Side chain choices in a minibinder against a HicB-like antitoxin

The target is a bacterial protein containing a HicB-like antitoxin domain, and the sequence here may cover only one domain. Its binding site spans several strands, the neighbouring loops and one face of a helix, with acidic residues around a largely nonpolar surface.

Target sequence: MSKLLKYTVILEKGTSSYGAYVPDLPGCVAVGETKEEVLQLIQEAISFHLEDLQESGQPIPQPTSTSEIVTLSI

Starting minibinder, 81 residues: SRFTKAWEELAKAFVKIVRRRVKKGVNLTYDQLKRMLEEAFRQGSAEAMLEVIKERKKQLEPKVYKMMVEITEDYIKRVNQ

Predicted structure:
Amino acid sequence: MSKLLKYTVILEKGTSSYGAYVPDLPGCVAVGETKEEVLQLIQEAISFHLEDLQESGQPIPQPTSTSEIVTLSI
Amino acid sequence: SRFTKAWEELAKAFVKIVRRRVKKGVNLTYDQLKRMLEEAFRQGSAEAMLEVIKERKKQLEPKVYKMMVEITEDYIKRVNQ
């Protein structure tokens, strides 16, 4: 039975591009011209990284990071 | 190695991602690769990344290797001055 894993992805909007990284998977990064593109690319990077870990018999890092939005009135 | 294991593992994961993208026929431009590397530098160490890139030279397409080294060396110079 496959596990459903949910990793937090952080998007960084730049002037002409989006960057993405995964706090629980160091080195899993992507860059794309649009939000939709970078989300697809980071998902592929995560999948590849997890495949590599499984093939080498290494444990899959558990998703322990979350993100929150804090709203301030200033 | 003079770098932490975590930084070395981060760099190895990054290089594998780049290699996979190139093998799938994605033409990584200099700017795209630079932005990817800069994200990785924030997570770890550009010096550790450079060491891993050089160790893995044979796993990387020569044009991609040259761009990765150039980008990383330029970053190290700029940040350490």

Binder helix 1 lies across the target's Pro26 to Val29 stretch and the target helix carrying Glu44, Phe48, Glu51 and Asp52. Binder helix 2 covers the strand side, around target Glu12, Ser17, Val29 and Val31.

All structures and binding effects here are computed, not measured. Each variant is compared with the parent sequence, meaning the best design up to that point, and substitutions carry forward only when the variant outranks it.

1. Flagging A13Y: probably looser than the parent sequence. Binder Ala13, on helix 1, only grazes target Pro26, Gly27 and His49. The tyrosine variant has no reliable modelled pose, so its contacts are unknown, but a gap that accepts a methyl group may well be too tight for a phenol ring. Alanine stays.

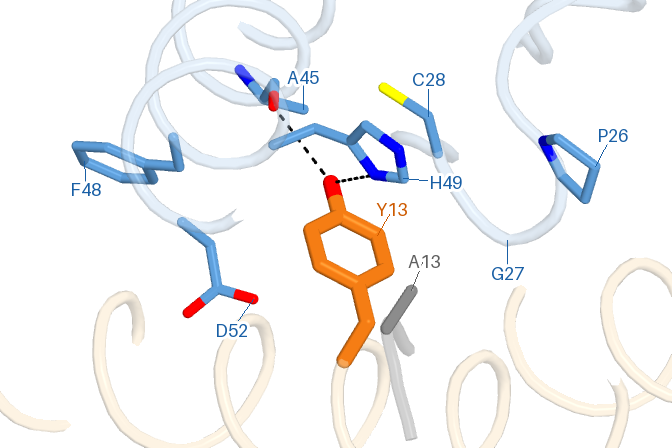
A13Y near target Pro26, Gly27 and His49, with the old side chain gray, the new one orange and target residues blue. Throughout, dashed lines are the polar contacts of just the one model drawn; only those that persist from model to model count as bonds in the text.

2. R35V is worth a look, because it is predicted to impair binding. Binder Arg35 reaches from helix 2 to hydrogen bond with target Ser17. The variant cannot be placed with confidence, but valine is short and its side chain donates no hydrogen bonds, so losing that link is a reasonable explanation. Arginine is kept.

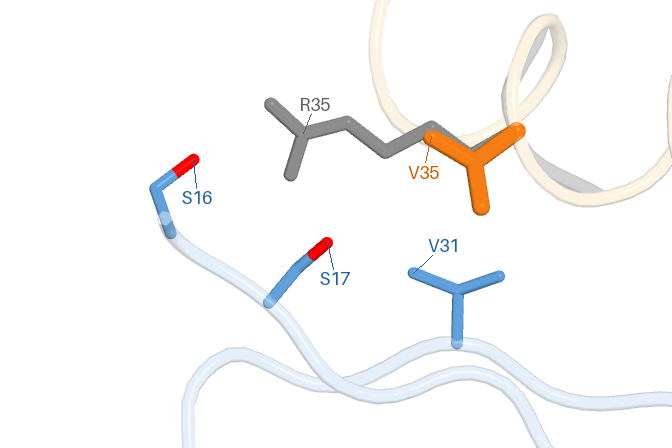
R35V laid onto the parent's pose, beside target Ser16, Ser17 and Val31.

3. Against the target, the K16N plus Q32K form is predicted to perform far better than the parent sequence. Binder Lys16 packs against target Phe48 and pairs with Asp52, whereas Asn16 just brushes that aspartate. Binder Gln32 has no steady contact, and Lys32 lightly touches target Val31 and Glu33, bringing positive charge near an acid. Elsewhere, binder Phe14 gains packing on target Gly27, and binder Arg35 on target Tyr18. The helices may be seating better, though neither substitution can be credited alone. Both carry forward.

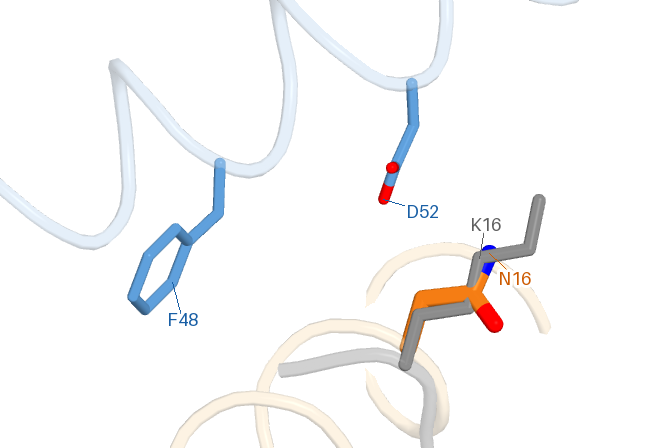
K16N beside target Phe48 and Asp52.

4. Flagging R21F with R35E: probably much looser than the parent sequence. Binder Arg21 packs on target Leu41 and Phe48, hydrogen bonds to the Leu41 backbone and pairs with Glu44. Binder Arg35 now hydrogen bonds to target Ser17 and the Glu12 backbone while resting on Tyr18 and Val31. No dependable pose emerges. A carboxylate at position 35 would plausibly break that network and repel target Glu12, but this pair does not separate the two effects. The variant is dropped.

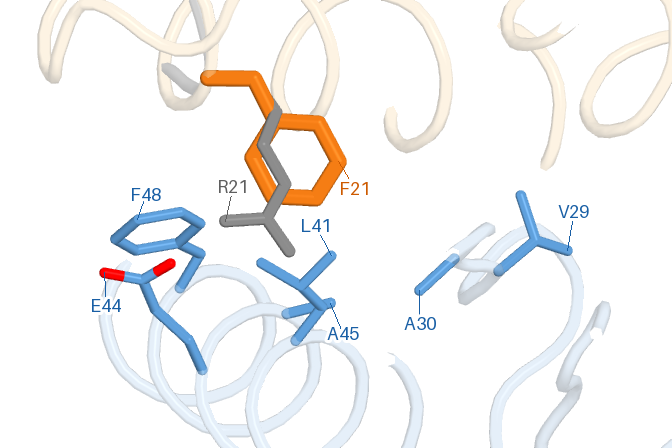
R21F superimposed on the parent's pose, among target Leu41, Glu44, Ala45 and Phe48.

5. L10Y with Q43K is worth a look, because it sharply impairs predicted binding. Binder Leu10 sits on target Pro26 and Gly27, and binder Gln43 hydrogen bonds to that glycine's backbone. Both substitutions therefore affect one target loop, which may have little room for tyrosine or little to offer a charged amine. The new contacts are uncertain, and neither change is kept.

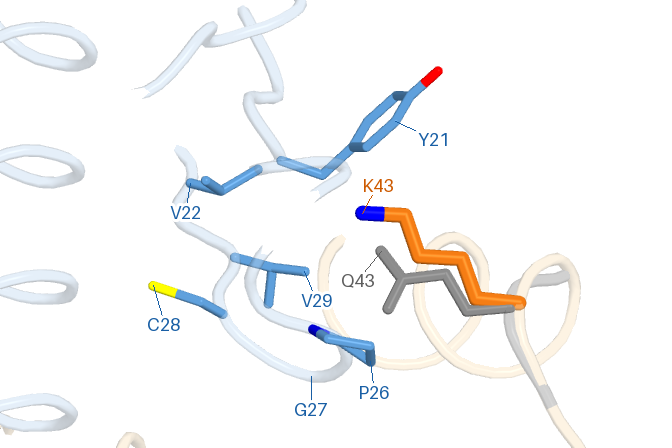
Q43K laid onto the parent's pose, near target Tyr21, Pro26 and Gly27.

6. Against the target, the R20K plus K24W form is expected to perform worse than the parent sequence. Binder Arg20 forms salt bridges with target Glu51 and Asp52, and binder Lys24 with target Glu44. The new Lys20 and Trp24 still pack on target Phe48, but those bridges disappear. Tryptophan has no charge, and lysine apparently cannot span the acids as arginine's broad guanidinium group does. The parent stands.

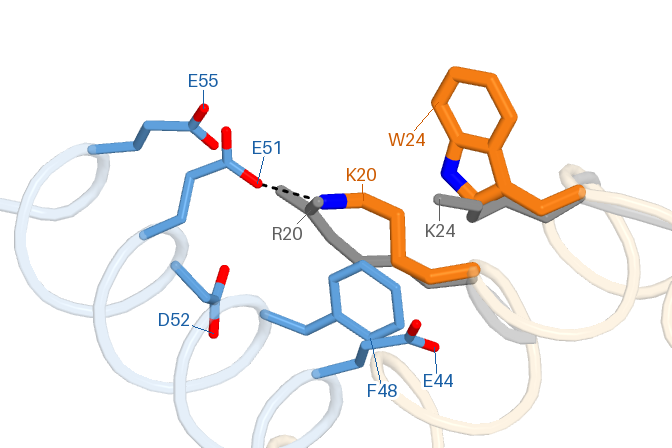
R20K and K24W facing target Glu44, Phe48, Glu51 and Asp52.

7. Flagging A13T with R20Y: probably far looser than the parent sequence. The variant has no trustworthy pose. Tyrosine cannot reproduce binder Arg20's charge pairing with target Glu51 and Asp52, while threonine adds a branched, less helix-friendly side chain beside target Pro26 and Gly27. Either could be costly, and both are discarded.

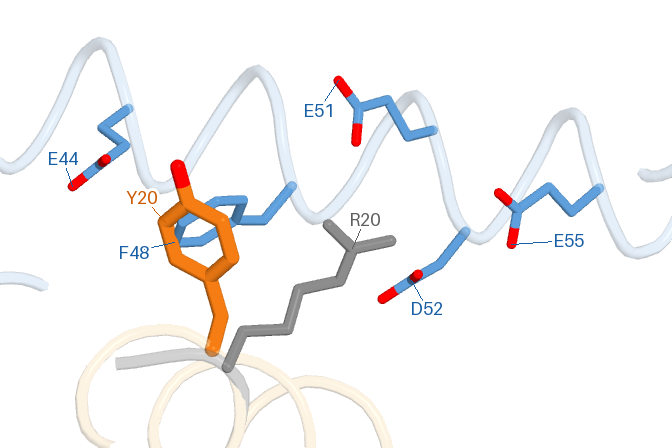
R20Y overlaid on the parent's pose, with target Phe48, Glu51 and Asp52.

8. L10F with F14Y deserves a look, because modelled binding falls steeply. Binder Leu10 covers target Pro26 and Gly27, and binder Phe14 covers target Gly27 and Val29. These substitutions look conservative, yet the complex cannot be modelled confidently. Packing so close to the target backbone may leave no space for a larger ring or an extra hydroxyl. Both original residues stay.

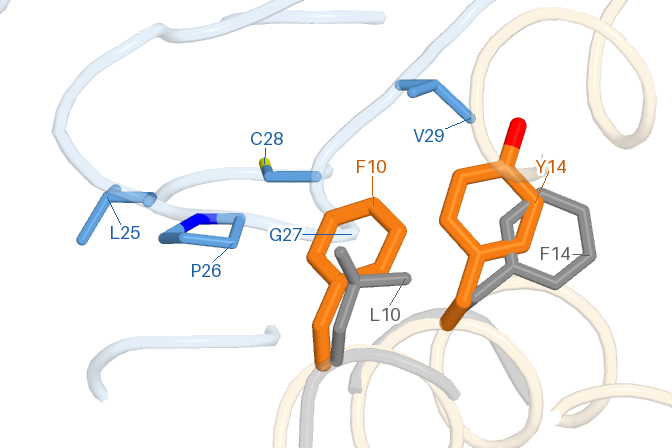
L10F and F14Y laid onto the parent's pose, over target Pro26, Gly27 and Val29.

9. Against the target, the R20N plus R42Y form is predicted to perform far worse than the parent sequence. Binder Arg20 pairs with target Glu51 and Asp52, and binder Arg42 with target Glu12. The new geometry is unresolved, but each binder helix loses a positive charge facing an acid, which likely explains the drop. Both arginines remain.

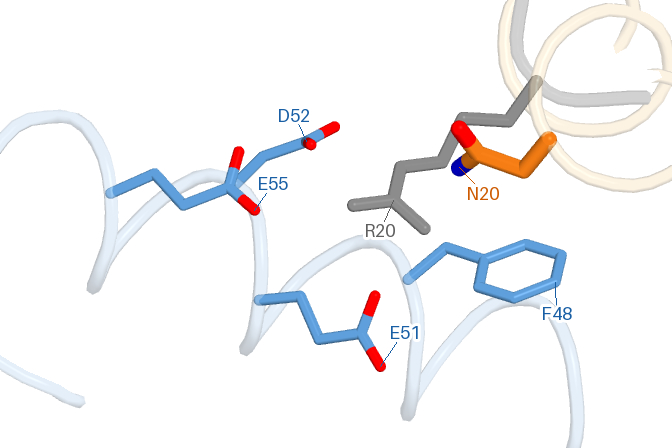
R20N near target Phe48, Glu51 and Asp52.

10. Flagging F14W with R20A: probably much weaker than the parent sequence. Alanine lacks the reach and charge that binder Arg20 uses on target Phe48, Glu51 and Asp52. Tryptophan may also be too bulky where binder Phe14 meets target Gly27 and Val29. With no credible pose and two changes at once, the blame cannot be divided. Neither carries forward.

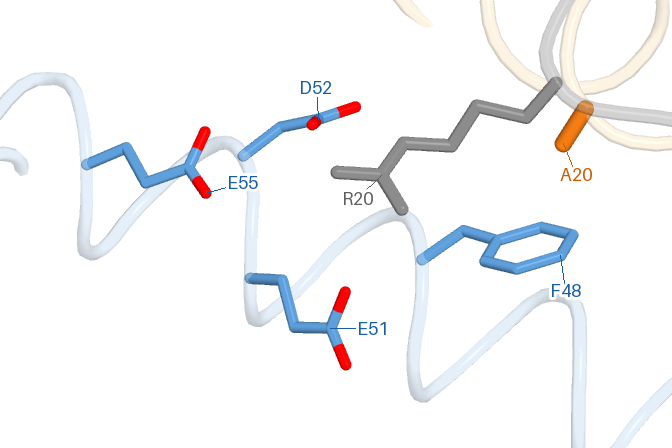
R20A superimposed on the parent's pose, opposite target Phe48, Glu51 and Asp52.

11. E39I is worth a look, because it is predicted to improve binding. Binder Glu39, on helix 2, lies against target Tyr21 and Val29 with its negative charge close to target Glu12. Isoleucine keeps that packing, adds target Gly19 and removes the like-charge pairing. Relieved repulsion and better nonpolar coverage of the strands probably both contribute. Ile39 joins the parent sequence.

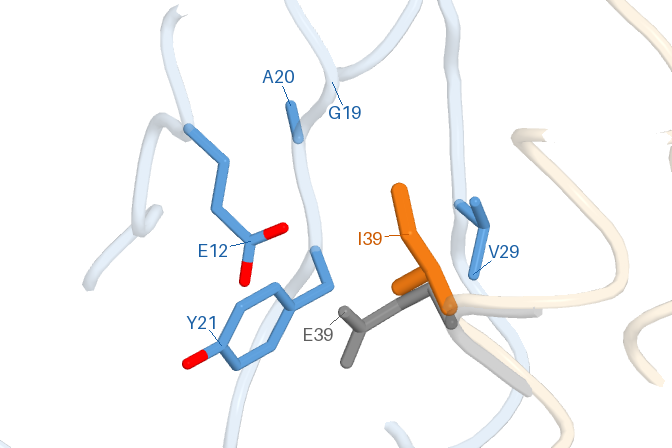
E39I among target Glu12, Gly19, Tyr21 and Val29.

12. Against the target, the A40I plus R42K form is computed to perform far worse than the parent sequence. Binder Ala40 has no steady contact, while Ile40 reaches target Gly27, and binder Lys42 preserves the salt bridge to target Glu12. However, binder Lys32 loses the bridge it makes to target Glu33 in the parent, and binder Arg35 and Gln43 lose hydrogen bonds to the target backbone at Ser17 and Gly27 respectively. Added bulk may shift helix 2, although the lysine could contribute too. The variant is set aside.

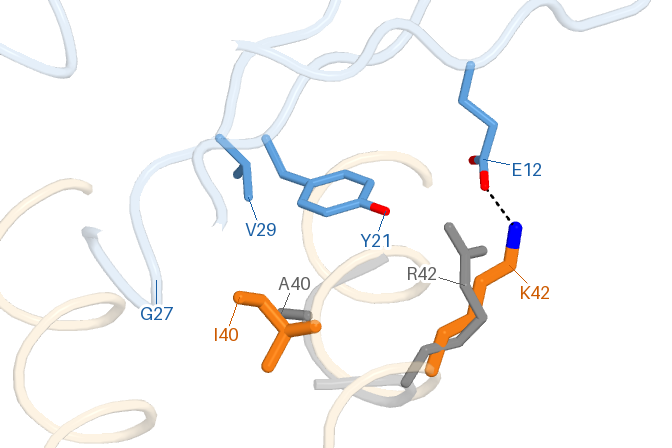
R42K and A40I with target Glu12, Tyr21, Gly27 and Val29.

13. Flagging F14V with K32R: probably far looser than the parent sequence. Binder Phe14 rests on target Gly27 and Val29, while binder Lys32 packs on target Val31 and pairs with Glu33. Arginine retains the charge, so a gap left by the smaller valine is the more obvious suspect, but there is no reliable pose to confirm it. The parent is unchanged.

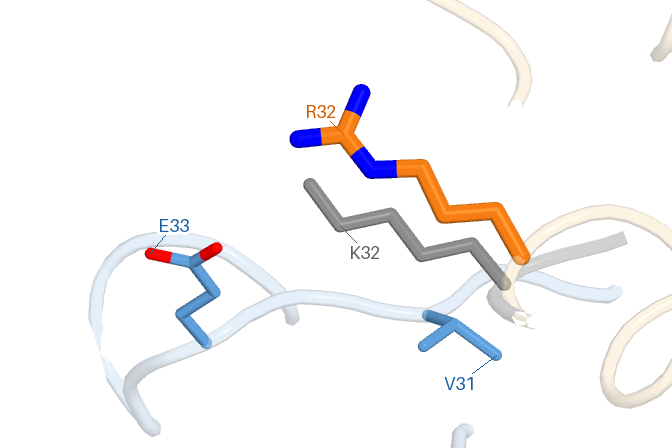
K32R laid onto the parent's pose, beside target Val31 and Glu33.

14. Q43V merits a look, because it greatly impairs predicted binding. Binder Gln43 reaches the backbone of target Gly27, whereas Val43 makes no lasting contact. Further along helix 2, binder Lys32 lets go of target Val31 and Glu33, and binder Arg35 loses its bond to the target Glu12 backbone. A short, branched residue here seems to unsettle much of the helix. Glutamine stays.

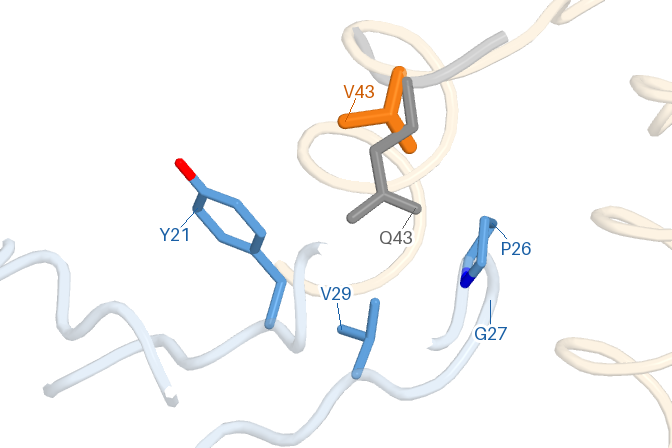
Q43V near target Tyr21, Pro26 and Gly27.

15. Against the target, the I39H form is expected to perform far worse than the parent sequence. Binder Ile39 covers target Gly19, Tyr21 and Val29. The histidine variant's placement is uncertain, but a flat, polar ring is presumably a poor match for a patch that suits an aliphatic side chain. Isoleucine is retained.

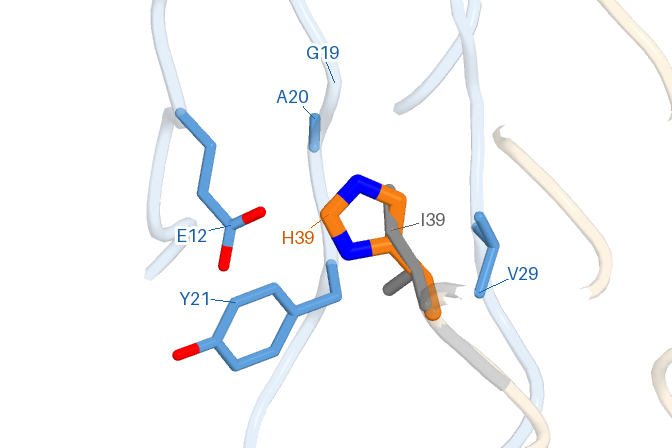
I39H overlaid on the parent's pose, above target Gly19, Tyr21 and Val29.

16. Flagging Q43M: probably indistinguishable from the parent sequence. Binder Gln43's hydrogen bond to target Gly27 gives way to methionine packing on target Tyr21. Taken with the valine result, this suggests that the bond is replaceable provided the side chain reaches the target some other way. With no gain, the parent keeps glutamine.

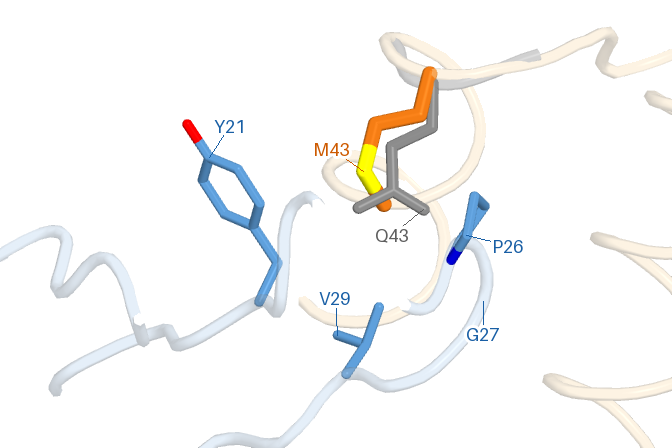
Q43M beside target Tyr21, Gly27 and Val29.

17. W7E with R21F is worth a look, because it greatly improves predicted binding. Binder position 7 has no steady target contact as either residue. Binder Arg21 bonds to the target Leu41 backbone and pairs with Glu44, and Phe21 trades those polar links for a nonpolar pocket formed by target Ala30, Leu41, Ala45 and Phe48. Binder Met36 also gains packing on target Ala30. The contacts point to phenylalanine, although W7E is never tested separately, and the result suggests that R35E is the liability in variant 4. Both W7E and R21F carry forward.

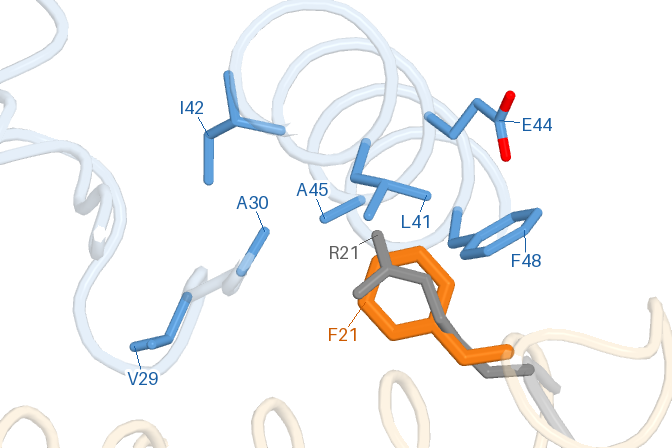
R21F among target Ala30, Leu41, Ala45 and Phe48.

18. Against the target, the I39L plus Q43H form is predicted to perform on a par with the parent sequence. Binder Leu39 keeps target Gly19 and Val29 but loses Tyr21, which binder His43 picks up in place of the hydrogen bond to target Gly27. Binder Phe14 and Lys24 lose packing on target Gly27 and Phe48 respectively, without an evident net cost. The substitutions may compensate for each other, and neither is adopted.

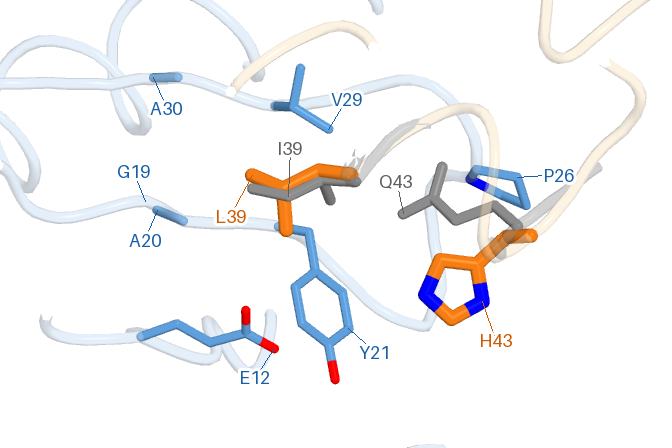
I39L and Q43H over target Gly19, Tyr21 and Val29.

19. Flagging M36L with I39F: probably looser than the parent sequence. Binder Leu36 touches target Val29, Ala30 and Val31, just as methionine does. Binder Phe39 keeps target Gly19 and Tyr21 but swaps Val29 for Glu12. On helix 1, binder Phe14 loses target Gly27 and binder Phe21 loses target Ala30. The larger ring may prop the binder away from the strands, though leucine's share is unknown. The parent stands.

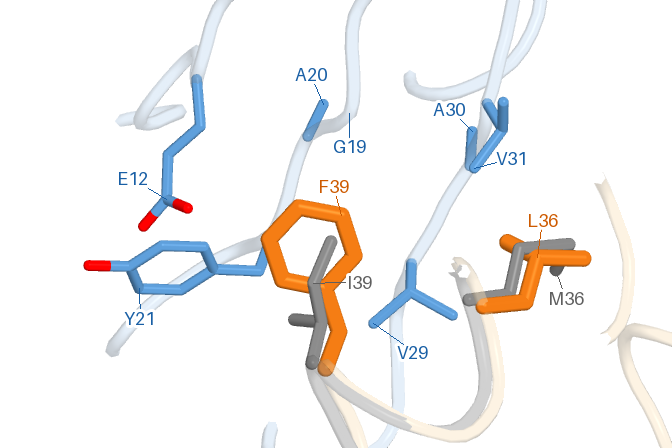
I39F and M36L with target Glu12, Tyr21, Val29, Ala30 and Val31.

The best design overall is variant 17, which carries W7E, K16N, R21F, Q32K and E39I. It has a confidently modelled interface and is predicted to bind far better than the start.

Final sequence: SRFTKAEEELAKAFVNIVRRFVKKGVNLTYDKLKRMLEIAFRQGSAEAMLEVIKERKKQLEPKVYKMMVEITEDYIKRVNQ

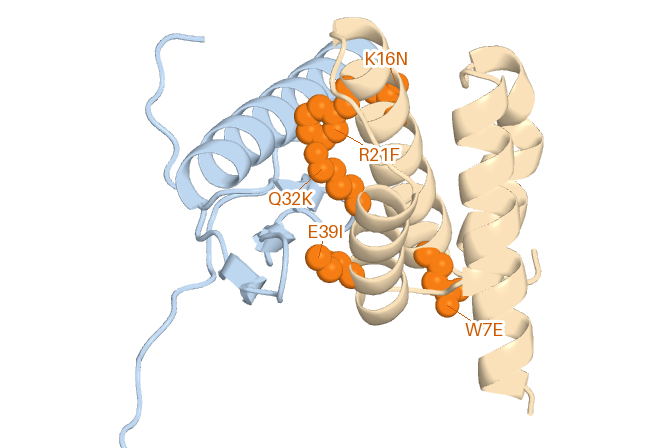
The whole final complex, with the target pale blue, the binder pale orange and side chains that differ from the start as orange spheres.

For this target, the predictions favor a closely fitted nonpolar centre. On binder helix 1, that means Leu10 and Phe14 over the target's Pro26 to Val29 stretch, a small residue at 13, and Phe21 in the pocket between target Ala30 and the target helix. Binder Ile17 also packs on target Cys28 and Ala45, though it is never varied. On binder helix 2, Met36 and an aliphatic residue at 39 cover the strands, while position 43 seems to need enough reach to touch target Gly27 or Tyr21.

Around that centre, the predictions favor long, basic binder side chains: Arg20 against target Glu51 and Asp52, Lys24 against target Glu44, Lys32 against target Glu33, Arg42 against target Glu12, and Arg35 hydrogen bonding around target Ser17. Not every salt bridge needs keeping, since those at binder positions 16 and 21 disappear in variants with better predicted binding.

The models argue against a large ring at binder position 13, an acid or histidine at 39, and valine at 35 or 43. Less certainly, because the evidence comes from paired substitutions, they also disfavor replacing binder Arg20, resizing Phe14, or adding bulk at 10, 39 or 40.